A nanobody against a SEL1-like repeat protein

The nanobody covers a mostly helical surface on a SEL1-like repeat protein from Alphaproteobacteria. Nonpolar side chains from neighboring helices form a patch there, bordered by acidic and basic residues and a loop glutamine. All structures and binding effects described here come from computation, and none has been measured in a laboratory.

Target sequence: MGCVDKELEAFVFERLSAARQGQKTALYDLGLLYSAGQGVEKNNIEAYKFFNLAARRGLKRAKVDLHDVSKIMKGTEIKEAKQKCKDWLHL

Starting nanobody sequence: QVQLVESGGGSVQAGGSLRLSCAASGYTFRIKTMGWFRQAPGKEREGVAALMISLEFPYYADSVKGRFTVSLDNAKNTVYLQMNSLKPEDTALYYCAAAFYLTSPISSPEEYDYWGQGTQVTVSA

Co-folded model of the target and the binder:
């Protein structure tokens, strides 16, 4: 059982590295992983952030997932996620 | 909505290979997981393989690891199940299924919202 979990965790680590390089598919994949809590702890704020970043890079399908996750988030959580997007872009 | 159409089933002798296809149409950009399930007569439907779609991250049942491979053709919205080294116990009706969320996909048919009609695979000794 732990082998698949370790593989998924390693996959998340690789996606984080690729996302820092600006790869829009890696940003989108991180949004999915955080929204589902697969390989990382479920976190809608991180999911929103990564979907938004992917959409800003032109990945149109990320807009659908961004909208979907926003429907289950509080306004304060969305505000926080938008700030995290700004922080990400200035690094 | 989503429609799923399986193809590629048939009869083969033990040790042979088959490739199943599952073509998805309709609201396909919301699909997050595609799974393959099978059901032999008198048995419960069981998960065989699954793919977390955008990630292309696969899961396999222990009984098929190393023999079956799941893959994706994004351009055709089609998921494949390559079945090698087939055994008589692989004989079953094979179903494609889709879910709109990322899940641990092969343990529970209840996690899937859309199902194909199935394609028969028969492996003779």
């Amino acid at each position: 059982m732990g082998c698949v979990d370790k593989e998924l965790e390693a996959f998340v680590f690789e996606r984080l590295s690729a996302a820092r390089q600006g790869q829009k598919t890696a940003l989108y994949d991180l949004g999915l992983l955080y929204s589902a809590g697969q390989g990382v702890e479920k976190n809608n704020i991180e999911a929103y952030k990564f979907f938004n970043l992917a959409a800003r890079r032109g990945l149109k399908r990320a807009k659908v997932d961004l909208h979907d996750v926003s429907k289950i988030m509080k306004g304060t959580e969305i505000k926080e996620a938008k700030q995290k997007c700004k922080d990400w872009l200035h690094l | 909505q989503v429609q799923l159409v399986e193809s590629g089933g048939g009869s083969v002798q033990a040790g042979g290979s088959l490739r199943l296809s599952c073509a998805a149409s309709g609201y396909t950009f919301r699909i997050k997981t595609m799974g393959w399930f099978r059901q032999a007569p008198g048995k419960e439907r069981e998960g065989v393989a699954a793919l977390m779609i955008s990630l292309e991250f696969p899961y396999y049942a222990d009984s098929v690891k190393g023999r079956f491979t799941v893959s994706l053709d994004n351009a055709k919205n089609t998921v494949y199940l390559q079945m090698n080294s087939l055994k008589p116990e692989d004989t079953a009706l094979y179903y494609c299924a889709a879910a709109f969320y990322l899940t641990s996909p092969i343990s529970s048919p209840e996690e899937y919202d859309y199902w194909g009609q199935g394609t028969q695979v028969t492996v003779s000794a």

Residues are numbered sequentially along each chain, without an antibody numbering scheme. In the starting model, the nanobody's CDR1 loop meets the target around Val64, Asp65 and Asp68. CDR2 stretches from target Val4 and Phe11 across to Tyr28 and Asp29, and CDR3 reaches target Leu32, Leu33 and Ala36. Each design makes one replacement in the parent sequence, meaning the best sequence so far, and is compared with it. The starting nanobody is the first parent.

T103E, in CDR3, is predicted to be very damaging. The parent's Thr103 only grazes target Gln38, and with glutamate the complex cannot be modelled reliably. So light a contact does not explain so large an effect, though a longer, charged side chain may be hard to accommodate at this edge.

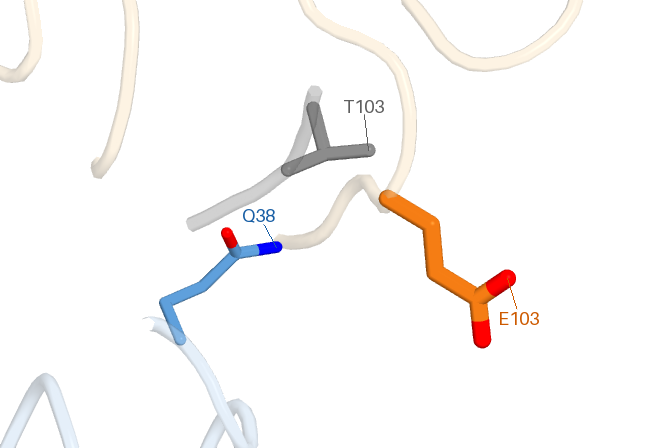
T103E overlaid on the parent's pose near target Gln38, with the old side chain in gray, the new one in orange and target residues in blue. Only one of the repeated predictions is pictured each time, with dashes for its possible hydrogen bonds; the text follows the consensus of the predictions, so the two can differ.

F57V, in CDR2, is expected to hurt binding. The nanobody's Phe57 lays its ring against Glu7, Leu8 and Phe11 on a target helix, whereas the valine design has no dependable binding geometry. Valine is nonpolar too, but probably too small to cover the same surface.

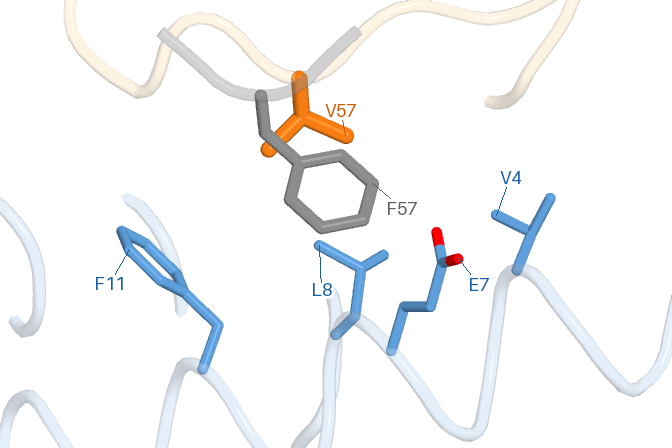
F57V beside target Val4, Glu7, Leu8 and Phe11.

S54N, also in CDR2, is predicted to destabilize the complex. The parent's Ser54 rests against target Tyr28 and hydrogen bonds to Asp29. Asparagine stays against Tyr28 but hydrogen bonds to target Arg61 instead, and the nanobody's Leu102 loses touch with target Leu33. The new bond apparently does not repay the loss of the old one and the looser packing nearby.

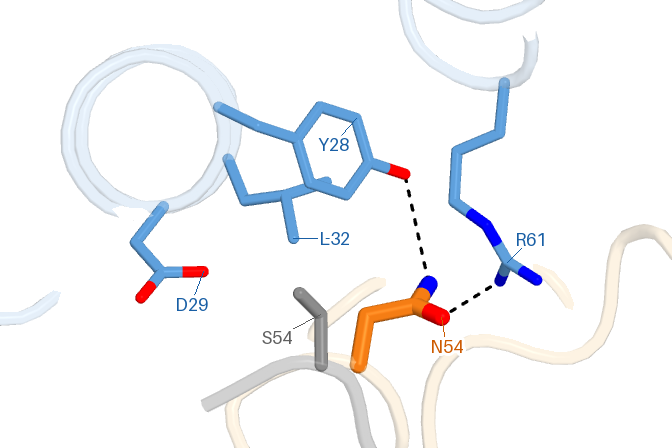
S54N among target Tyr28, Asp29, Leu32 and Arg61.

In CDR3, L102V is predicted to be damaging. Leu102 fits against target Leu32, Leu33 and Ala36, while the shorter valine merely brushes Ala36 and Gln38. The nanobody's Tyr59 and the backbone of its Thr103 gain hydrogen bonds to Gln38, but its Ser54 loses the bond to Asp29. Polar gains at the rim seem a poor exchange for leucine's reach into the nonpolar patch.

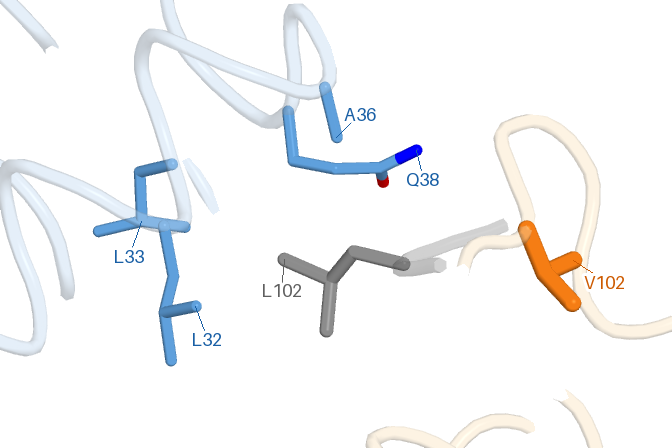
L102V with target Leu32, Leu33, Ala36 and Gln38.

F57R is predicted to destabilize the complex severely. The phenylalanine's contacts with target Glu7, Leu8 and Phe11 give way to a model too uncertain to interpret. Arginine could in principle pair with Glu7, but the likely cost of putting a charge against Leu8 and Phe11 appears to dominate.

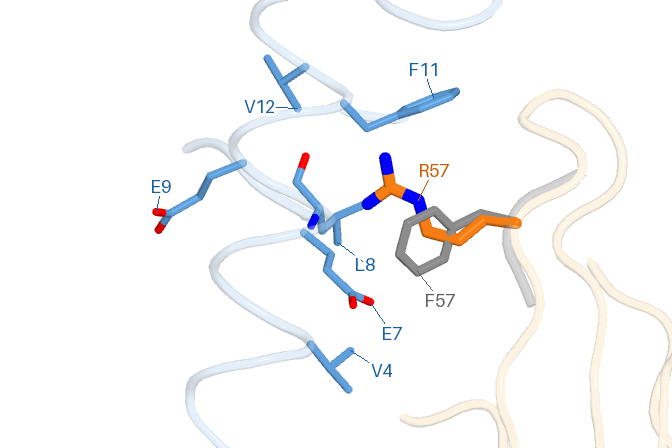
F57R overlaid on the parent's pose, with target residues including Glu7, Leu8 and Phe11.

The CDR1 replacement R30F is expected to hurt binding badly. The parent's Arg30 forms a salt bridge with target Asp68, which phenylalanine cannot make, and the design has no trustworthy placement on the target. This suggests that the charge pair helps anchor CDR1 and that nonpolar bulk is no substitute.

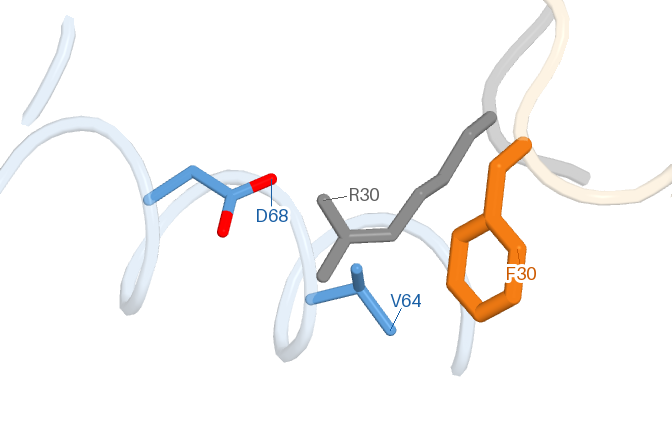
R30F near target Val64 and Asp68.

K32E, in the same loop, is predicted to be highly damaging. The nanobody's Lys32 lies along target Leu32 and ends in a salt bridge with Asp65, using both its hydrocarbon stem and its charged tip. No reliable arrangement emerges with glutamate. Reversing the charge would turn attraction to Asp65 into repulsion, a plausible cause of the loss.

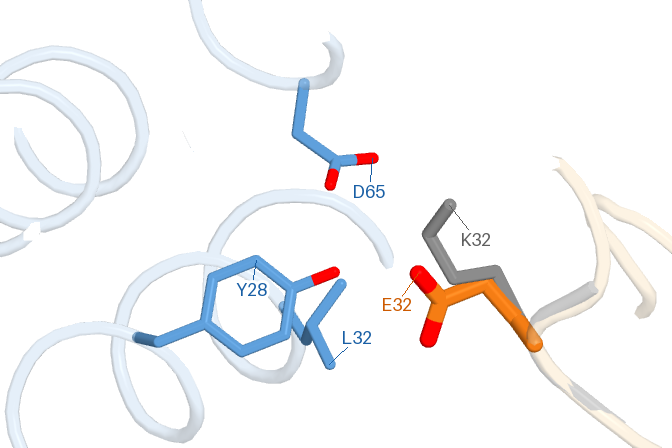
K32E overlaid on the parent's pose beside target Tyr28, Leu32 and Asp65.

With S54D, the complex is predicted to be destabilized. Aspartate touches target Tyr28 and Leu32 and forms a salt bridge with Arg61, and the nanobody's Lys32 gains a hydrogen bond to Tyr28. As with asparagine, however, serine's bond to target Asp29 disappears, along with the contact between nanobody Leu102 and target Leu33. Even a salt bridge seems worth less here than the fit of the small hydroxyl side chain.

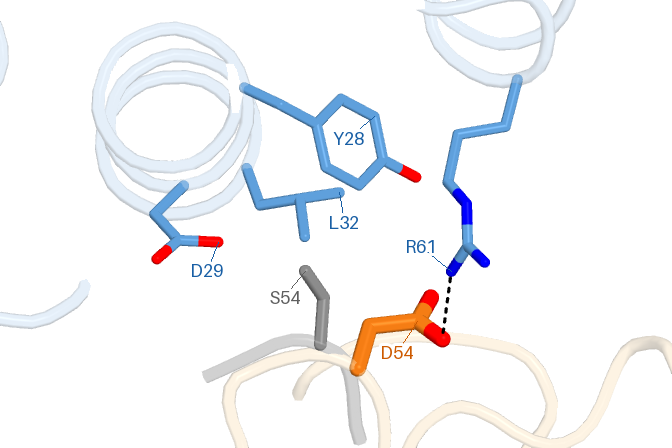
S54D among target Tyr28, Asp29, Leu32 and Arg61.

F57W is predicted to be tolerated, leaving binding about where it was. Tryptophan covers target Glu7, Leu8 and Phe11 just as phenylalanine does. A flat aromatic face appears to suit this helix, but the larger ring system brings no evident benefit, and the parent sequence keeps Phe57.

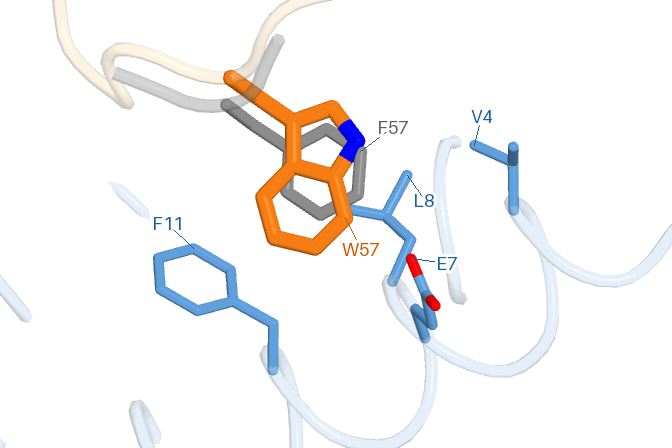
F57W beside target Val4, Glu7, Leu8 and Phe11.

S54K is expected to hurt binding a great deal. In place of serine's contacts with target Tyr28 and Asp29, there is no dependable interface to inspect. Lysine might seem a natural partner for Asp29, but it is far longer than serine and could also be repelled by target Arg61. All three larger residues fare worse than serine in the predictions, which points to limited room.

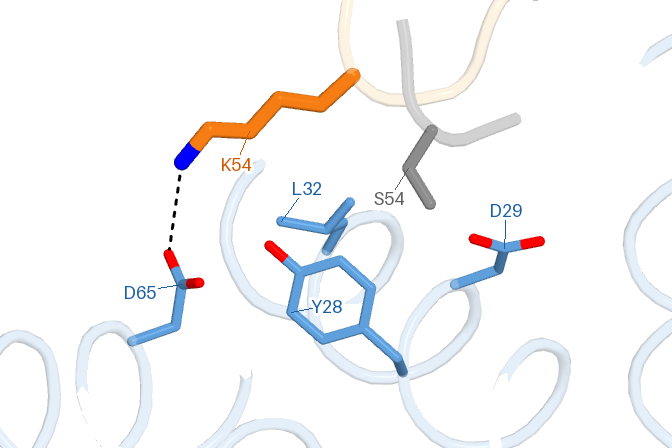
S54K with target Tyr28, Asp29, Leu32 and Asp65.

L55H, in CDR2, is predicted to destabilize the complex strongly. The parent's Leu55 sits in the middle of the interface, against target Phe11, Asp29, Leu32 and Leu33. The histidine design cannot be positioned with confidence. A rigid, polar ring is probably a poor match for this largely nonpolar hollow.

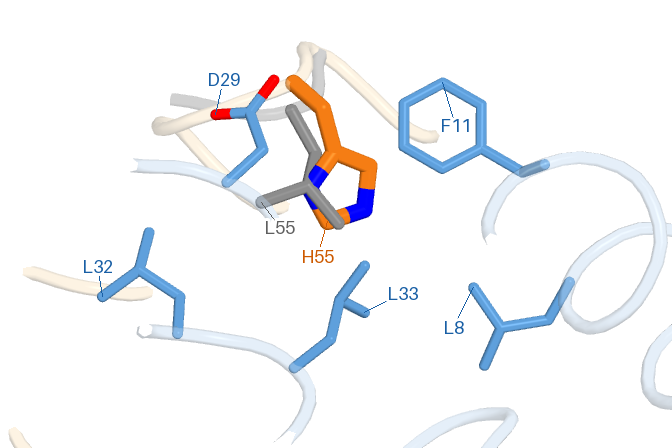
L55H overlaid on the parent's pose among target Leu8, Phe11, Asp29, Leu32 and Leu33.

L102I is predicted to be damaging. Leucine meets target Leu32, Leu33 and Ala36, but isoleucine retains only a glancing contact with Ala36. CDR2 loosens as well, with nanobody Ser54 leaving target Tyr28 and nanobody Leu55 leaving target Leu32. Isoleucine is the same size as leucine but, like valine, branches next to the backbone, so shape seems to matter here as well as hydrophobicity.

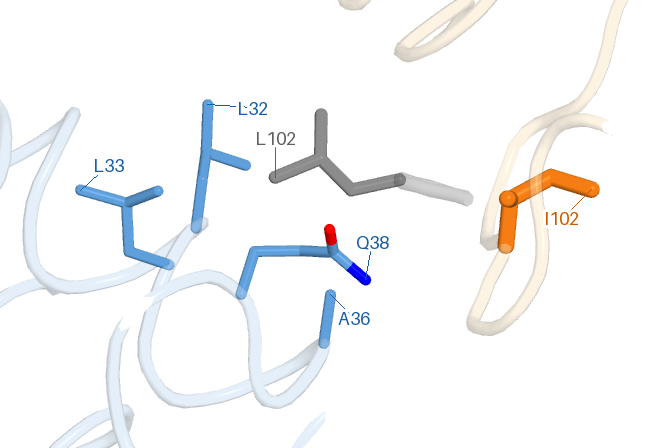
L102I with target Leu32, Leu33, Ala36 and Gln38.

For L55K, the predicted damage is severe. Leucine's contacts with target Phe11, Asp29, Leu32 and Leu33 have no reliable counterpart in the lysine model. Although Asp29 offers an opposite charge, burying an ammonium group among the other, nonpolar side chains probably costs more than that pairing could return.

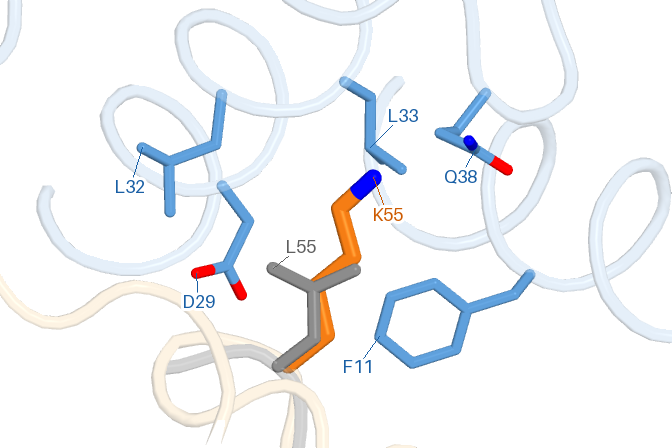
L55K overlaid on the parent's pose among target Phe11, Asp29, Leu32, Leu33 and Gln38.

F57L is expected to hurt binding. Leucine comes closer to phenylalanine in size than valine does, yet it too leaves the docking uncertain, where the ring lay against target Glu7, Leu8 and Phe11. Taken with the tryptophan result, this suggests that the site prefers a broad aromatic surface to an aliphatic one.

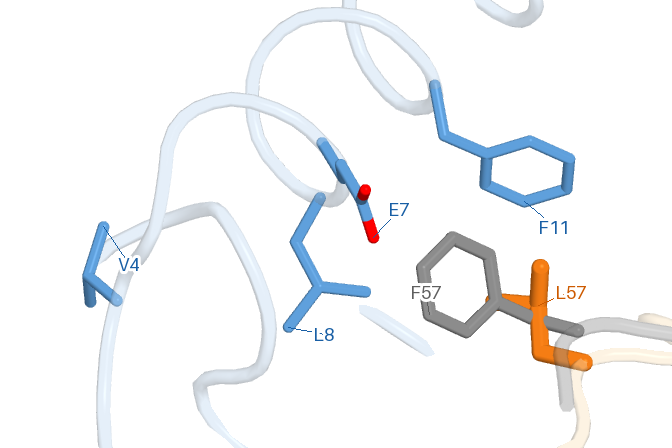
F57L beside target Val4, Glu7, Leu8 and Phe11.

F57K is predicted to destabilize the complex greatly. The ring that covered target Glu7, Leu8 and Phe11 is gone, and no credible binding mode is found. Lysine and arginine both do more predicted harm than the aliphatic replacements, consistent with a penalty for positive charge on top of the missing ring.

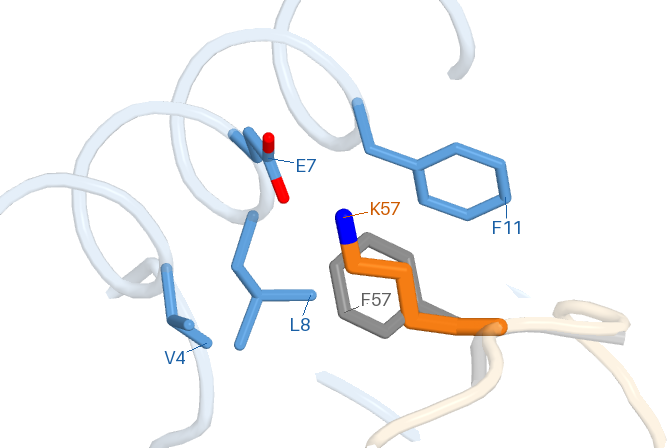
F57K overlaid on the parent's pose beside target Val4, Glu7, Leu8 and Phe11.

L55M is predicted to be advantageous. Methionine touches the same target residues as leucine, namely Phe11, Asp29, Leu32 and Leu33, so the contacts alone do not explain the gain. Its flexible, unbranched chain may settle more closely into the hollow while remaining nonpolar, unlike histidine or lysine. This design becomes the parent sequence.

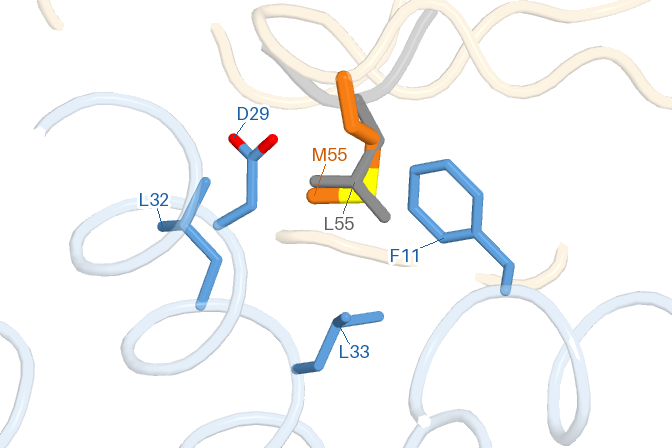
L55M among target Phe11, Asp29, Leu32 and Leu33.

I106P, made in CDR3 of the parent carrying Met55, is predicted to stabilize the complex. Neither isoleucine nor proline keeps a steady contact with the target, but the backbone of nanobody Thr103 gains a hydrogen bond to target Gln38. Proline restricts backbone motion and may hold the loop in a shape suited to binding. The same bond appears with L102V, so it is evidently no guarantee of improvement by itself. Pro106 is carried forward.

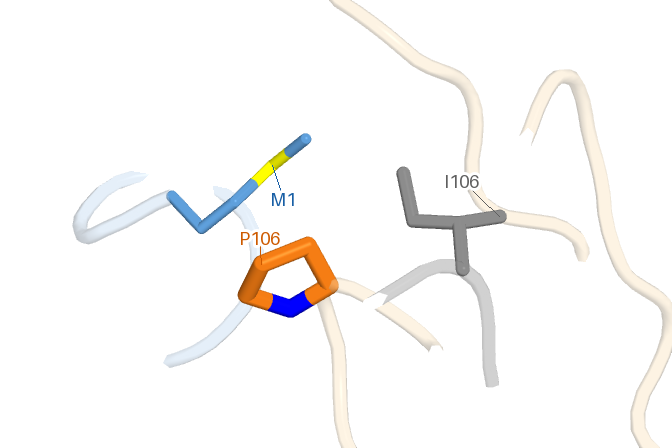
I106P with the earlier nanobody overlaid on the new pose and target Met1 shown.

The best design overall combines L55M and I106P. It is predicted to bind much better than the starting nanobody, and its interface is modelled with confidence.

Final nanobody sequence: QVQLVESGGGSVQAGGSLRLSCAASGYTFRIKTMGWFRQAPGKEREGVAALMISMEFPYYADSVKGRFTVSLDNAKNTVYLQMNSLKPEDTALYYCAAAFYLTSPPSSPEEYDYWGQGTQVTVSA

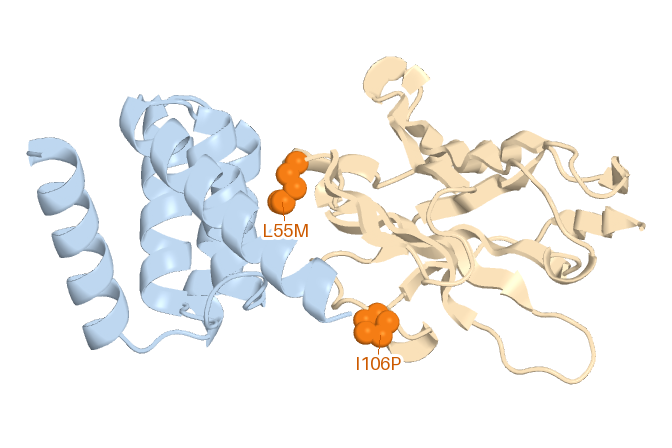
The whole final complex, with the target in pale blue, the nanobody in pale orange and the side chains changed by L55M and I106P as orange spheres.

On this target, the predictions favor a closely fitted nonpolar center with specific polar partners around it. The center needs an uncharged, nonpolar side chain at nanobody position 55, with methionine preferred to leucine, against target Phe11, Leu32 and Leu33. Position 57 needs an aromatic ring over target Glu7, Leu8 and Phe11, and either phenylalanine or tryptophan serves. Leucine at position 102 reaches target Leu32, Leu33 and Ala36 better than its beta-branched relatives.

Around that center, the models favor the nanobody's small Ser54 bonded to target Asp29, and its positive Arg30 and Lys32 facing target Asp68 and Asp65, respectively. Proline is favored at position 106, probably for shaping CDR3. In the final model, that loop hydrogen bonds to target Gln38 through Ser104 and the Thr103 backbone, and rests Pro105 against target Val4.

The predictions argue against positive charge at positions 55 and 57, histidine at 55, aliphatic residues at 57, larger side chains at 54, valine or isoleucine at 102, glutamate at 103, and giving up either CDR1 salt bridge. A new hydrogen bond or charge pair is not expected to pay when it comes at the expense of the central packing.